The binder covers a patch of a winged helix-turn-helix transcriptional regulator from Bacillota, where the end of one helix, a neighbouring strand and the following helical stretch come together. Lysines and glutamates sit there among leucine and isoleucine side chains.

The target sequence, possibly one domain of the protein: MLRLYNHKFKCEMELTVYLISGKWKIPILWNLKEGTMRFAEIKRQLGSVTPKMLTQQLRELEEANLVKRLVYAEIPPRVEYSLTEDAISILPILKQLSQWGTNYYHKHKVE

The starting binder, a nanobody: QVQLVESGGGLVQPGRSLRLSCAASGYDVGDYGSAWYRQAPGKQRELVASITSSGTTKYADSVKGRFTISRDNGKNTVYLQMNSLKPEDTAVYYCNVVGIAYWGQGTQVTVSS

Numbering is sequential along each chain, with no antibody scheme applied. Every structure here is computed, and every effect comes from comparing predicted interfaces rather than from measurement.

Initially, the binder's CDR1 and CDR2 meet target K33, E34, L91 and K95, while CDR3 reaches target L70, L83, E85 and I88. Each mutant is built on the working design, the best so far, and replaces it only by improving on it.

## Mutant 1: D31R+S53T

When introduced into this binder, D31R+S53T severely impairs predicted binding. Binder D31, in CDR1, normally forms a salt bridge with target K95, and S53, in CDR2, hydrogen-bonds to target K33 and E34. The mutant cannot be placed reliably. Arginine facing lysine is a plausible cause, though the substitutions are not separated.

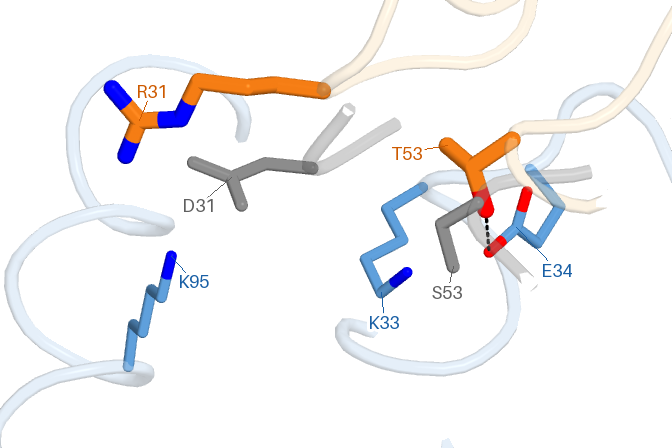
D31R+S53T near target K33, E34 and K95, with old side chains gray, new ones orange and target residues blue. Only one of the repeated predictions is pictured each time, with dashes for its possible hydrogen bonds; some don't hold up in repeat predictions, and the text doesn't count them.

## Mutant 2: V98A+I100D

Under V98A+I100D, predicted affinity moves upward. Within CDR3, A98 keeps valine's contacts with target K33 and L83, gives up I88 and gains a backbone hydrogen bond to S82. Where isoleucine simply leaned on target L70, D100 adds a salt bridge to K68 and backbone hydrogen bonds to K68 and S82. Binder V2 and Y27 now reach target I88. A smaller residue at 98 may let the loop settle closer, and the new charge pair may also help. Both substitutions are kept.

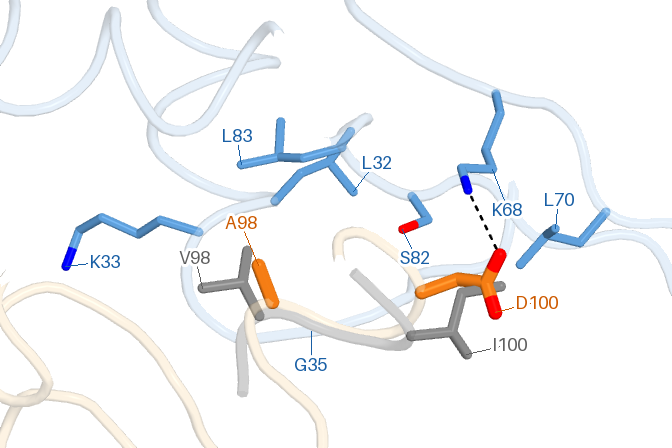
V98A+I100D beside target K33, K68, L70, S82 and L83.

## Mutant 3: G33D+S53G+Y102E

Judged against the working design, G33D+S53G+Y102E confers greatly diminished predicted binding. No dependable pose emerges. Binder G33 had bonded backbone to backbone with target K33, S53 to target K33 and E34, and Y102 had rested against target E85. Removing the serine hydroxyl and putting acids near target E34 and E85 could each hurt.

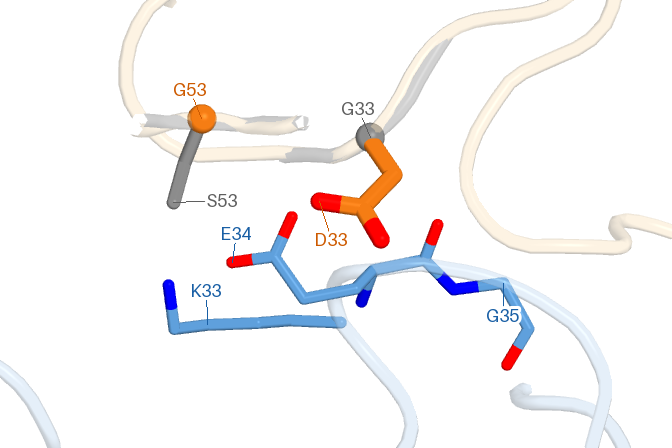
G33D+S53G near target K33, E34 and G35, laid onto the earlier design's pose.

## Mutant 4: D31Y+Y32N+T52P

Variant D31Y+Y32N+T52P shows a large loss in computed affinity, and its position on the target is uncertain. It removes the charge that pairs with target K95 and the ring that lies against target K33, I88 and L91. Binder T52 only grazed target E34, but proline there could distort CDR2.

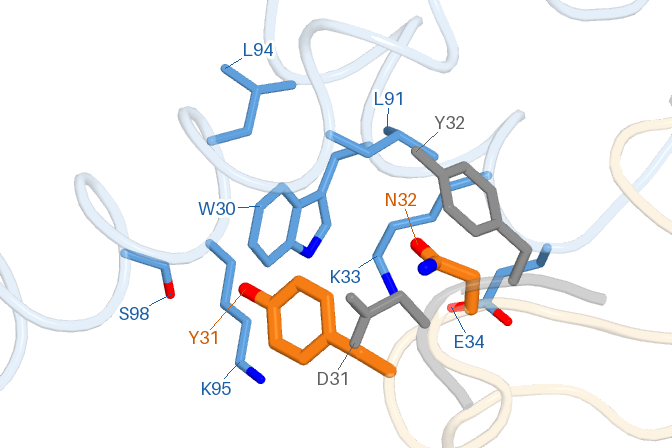
D31Y+Y32N among target K33, E34, L91 and K95.

## Mutant 5: Y32A+Y102M

With Y32A+Y102M in place, the binder is predicted to outperform the working design. Binder Y32 had contacted target K33, I88 and L91 and hydrogen-bonded to the I88 backbone, whereas alanine just brushes K33, E34 and L91. M102 lies against target E85 as tyrosine did. The contacts do not explain the gain, though less bulk might ease the fit. Both substitutions carry forward.

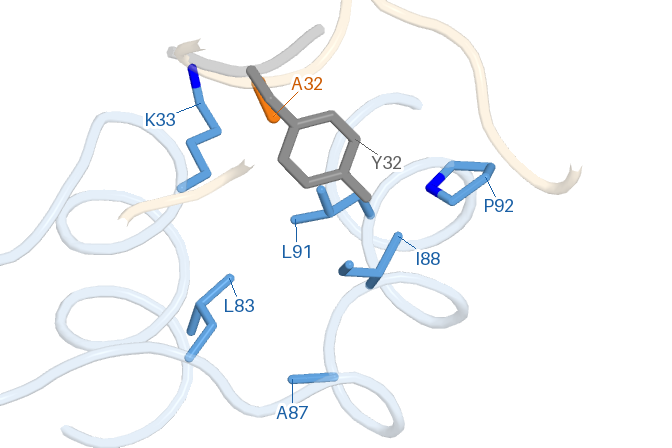
Y32A facing target K33, I88 and L91.

## Mutant 6: V29A+D100G

Introducing V29A+D100G impairs modelled binding. Binder position 29 has no consistent target contact either way. G100 loses the salt bridge to target K68, the contact with L70 and the backbone hydrogen bonds, while neighbouring A98 and A101 let go of target L83. CDR3 seems to loosen in this setting, although V29A could contribute by altering CDR1.

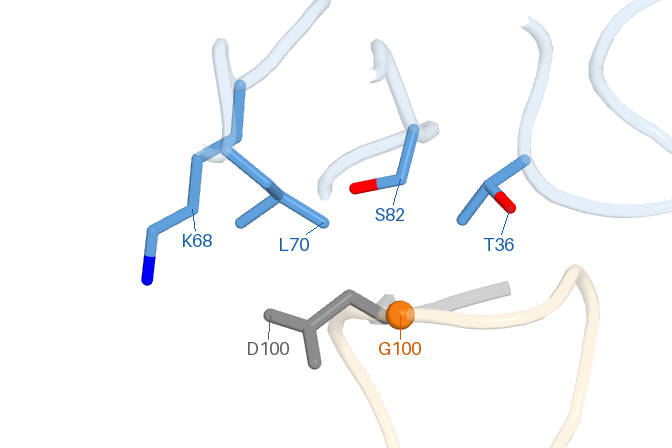
D100G beside target K68, L70 and S82.

## Mutant 7: Y27F+S53T

Under Y27F+S53T, predicted affinity hardly moves, so the working design stays. Binder F27 meets target I88 as tyrosine did, suggesting that the hydroxyl is dispensable. T53 preserves the hydrogen bonds to target E34 and trades the one to K33 for simple contact. This tolerance points toward D31R as the trouble in mutant 1, albeit on a different background.

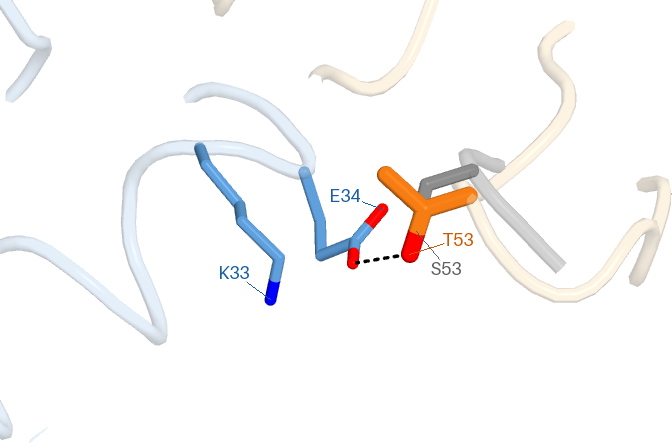
S53T next to target K33 and E34.

## Mutant 8: Y27E+S53D

Compared with the working design, Y27E+S53D confers much weaker predicted binding, with no trustworthy pose. Binder position 27 had offered a ring to target I88, and position 53 a hydroxyl to target E34. A carboxylate is a poor partner for either, being costly to bury against isoleucine and repelled by glutamate.

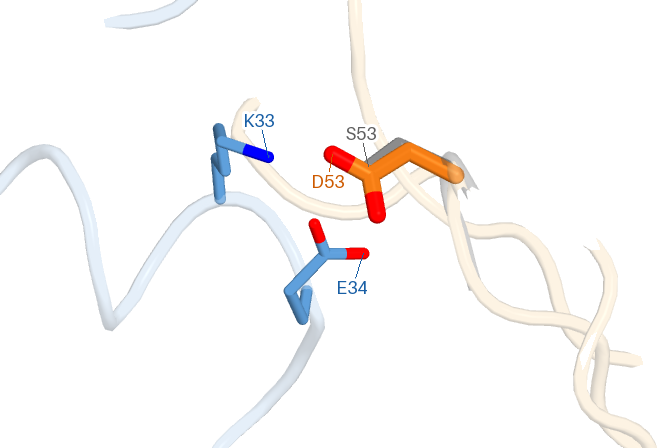
S53D near target K33 and E34, laid onto the earlier design's pose.

## Mutant 9: G99L+D100E+A101G

For G99L+D100E+A101G, the prediction is a large loss in affinity. Binder L99 gains contact with target T84, E85 and I88, but G101 gives up alanine's hold on L83, T84 and I88. E100 still touches target K68, yet without the salt bridge, and A98 loses target S82 and L83. Leucine may be pushing CDR3 out of register.

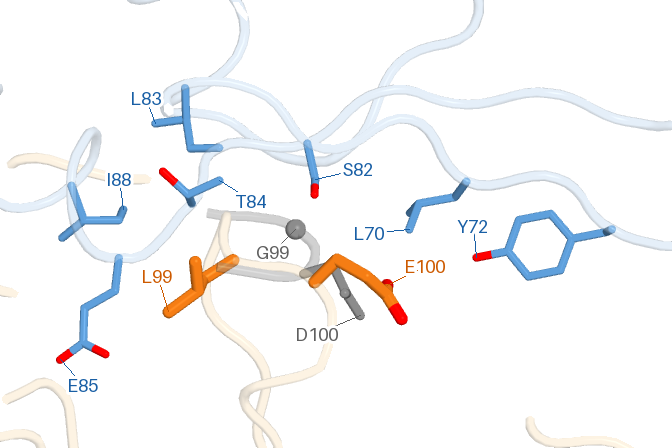
G99L+D100E along target L70, S82, L83, E85 and I88.

## Mutant 10: Y27S+A98I

With Y27S+A98I in place, the binder is expected to fall far below the working design. The complex is too uncertain to read. Serine offers target I88 little nonpolar surface, while isoleucine may crowd the spot where binder A98 fits against target K33 and L83.

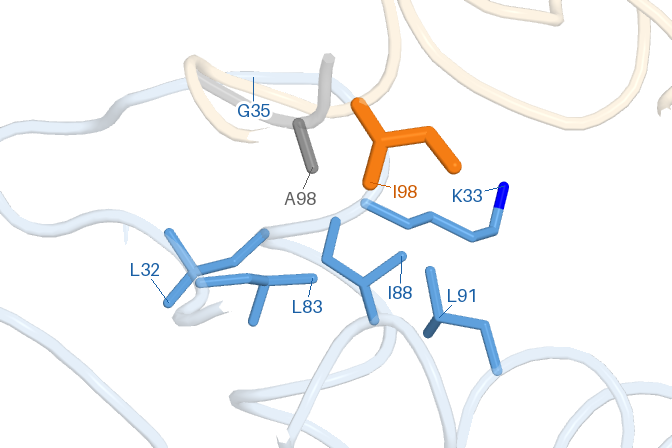
A98I among target L32, K33, L83 and I88.

## Mutant 11: Y27V+T52R+D100G

When introduced together, Y27V+T52R+D100G improve predicted binding. Binder V27 maintains contact with target I88. R52 lies against target E34, which threonine scarcely reached; the charges are complementary, although no salt bridge is modelled. G100 again surrenders the salt bridge to target K68, but A98 shifts onto target I88 and D31 adds a backbone hydrogen bond to target K33.

D100G also appeared in the weaker mutant 6, so its accompanying substitutions evidently matter, and the K68 salt bridge looks optional. All three are kept, with no way to divide the credit.

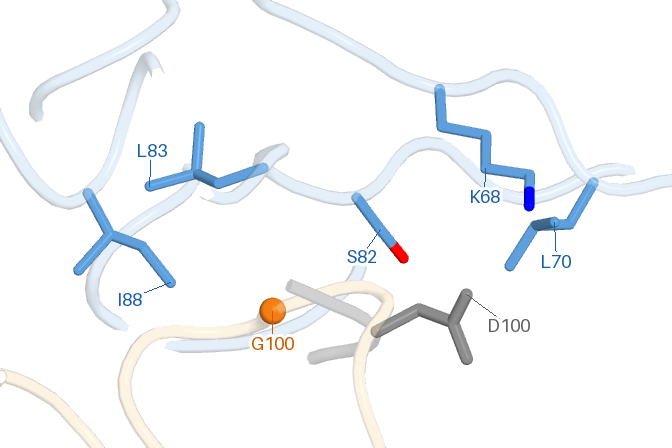
D100G near target K68, L70, S82, L83 and I88.

## Mutant 12: A32E+G99H+G100T

Under A32E+G99H+G100T, computed affinity drops sharply, and no clear binding arrangement remains. All three binder positions gain bulk. G99 had formed a backbone-to-backbone hydrogen bond with target L83, a close approach that histidine might obstruct, and E32 brings an acid near target E34.

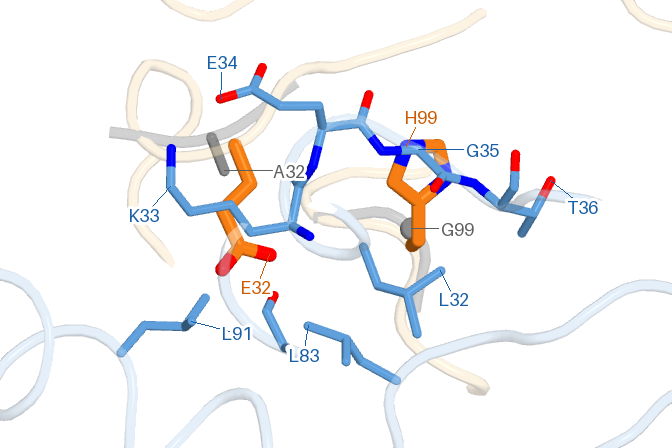
A32E+G99H near target K33, E34, L83 and L91, laid onto the earlier design's pose.

## Mutant 13: S53Y+V97F

Set against the working design, S53Y+V97F confers far poorer predicted binding. Binder Y53 reaches target W30 and K33 and keeps its backbone bond to E34, but loses serine's side-chain bond. F97 presses on target I88, previously only grazed, while binder V2 loses E85 and I88. The rings appear to add contacts by displacing existing ones.

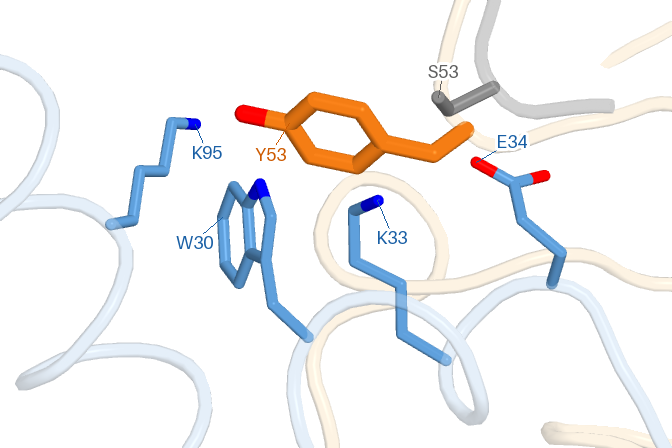
S53Y beside target W30, K33 and E34.

## Mutant 14: A32Y+A98V

Variant A32Y+A98V, which restores two starting residues, gives a large loss in modelled affinity. Binder Y32 regains target K33 and L91, and V98 touches target I88 as alanine did. New hydrogen bonds to target K33 appear, but binder V2 loses target E85 and V27 loses I88. The extra bulk may tilt the binder away from that helix.

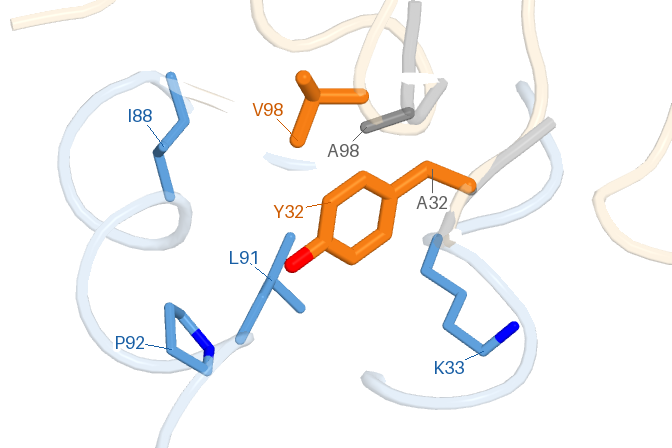
A32Y+A98V against target K33, I88 and L91.

## Mutant 15: S53T+A98L+G99N

Carrying S53T+A98L+G99N, the binder is predicted to underperform the working design badly and has no settled pose. Since S53T was tolerated in mutant 7, suspicion falls on CDR3, where larger side chains could disrupt A98's fit against target I88 and G99's backbone bond to target L83.

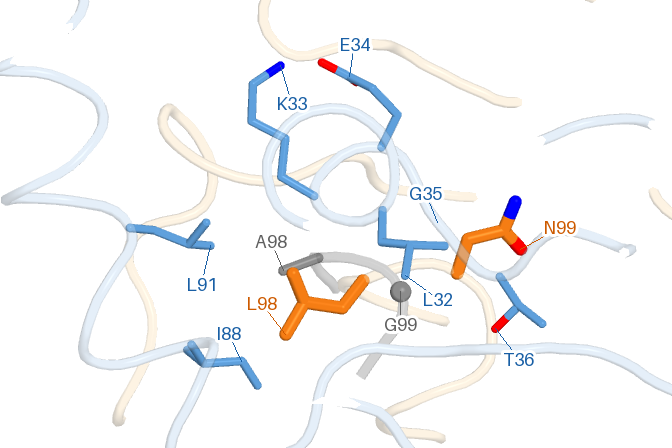
A98L+G99N among target K33, G35, I88 and L91.

## Mutant 16: D31G+G33W

Introducing D31G+G33W greatly impairs predicted binding, leaving the placement unresolved. Binder G31 cannot make aspartate's salt bridge with target K95, and tryptophan probably cannot fit where G33 bonds to the backbone of target K33.

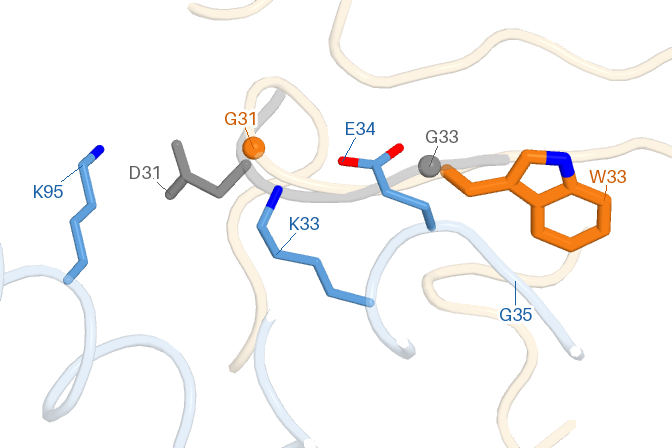
D31G+G33W near target K33, E34 and K95.

## What the predictions favor

The best design is mutant 11, which differs from the start by Y27V+Y32A+T52R+V98A+I100G+Y102M. Its predicted binding is far better, although the modelled interface is only moderately confident.

Its sequence: QVQLVESGGGLVQPGRSLRLSCAASGVDVGDAGSAWYRQAPGKQRELVASIRSSGTTKYADSVKGRFTISRDNGKNTVYLQMNSLKPEDTAVYYCNVAGGAMWGQGTQVTVSS

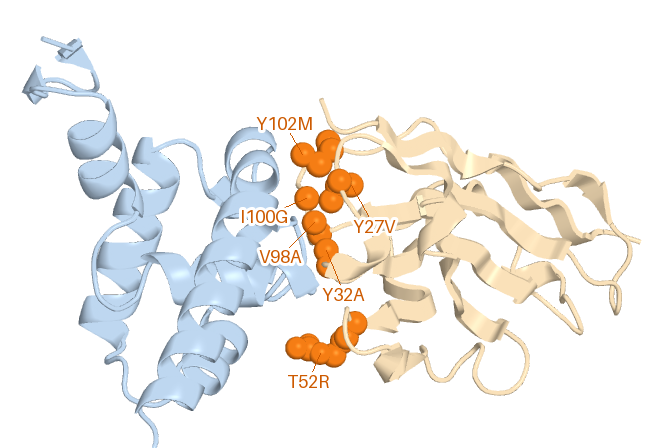
The whole final complex, with the target pale blue, the binder pale orange and side chains that differ from the start as orange spheres.

Every mutant combines substitutions, so these preferences are inferences. Around target K33, E34 and K95, the predictions favor binder D31 for the salt bridge, G33 for a close backbone approach and a small hydroxyl-bearing residue at 53. Arginine at 52 is compatible with target E34.

Target I88 suits nonpolar partners, supplied by binder V2, V27, A98 and M102, while target L83 takes backbone hydrogen bonds from binder G99 and A101. Small residues at binder 32, 98 and 99 seem to permit this fit, and position 100 can be aspartate or glycine, depending on context.

The predictions argue against removing the acid at binder 31, putting acids near target E34, making binder 27 small and polar or charged, and enlarging binder 32, 33, 98 or 99. This surface appears to reward a close backbone fit more than added side-chain bulk.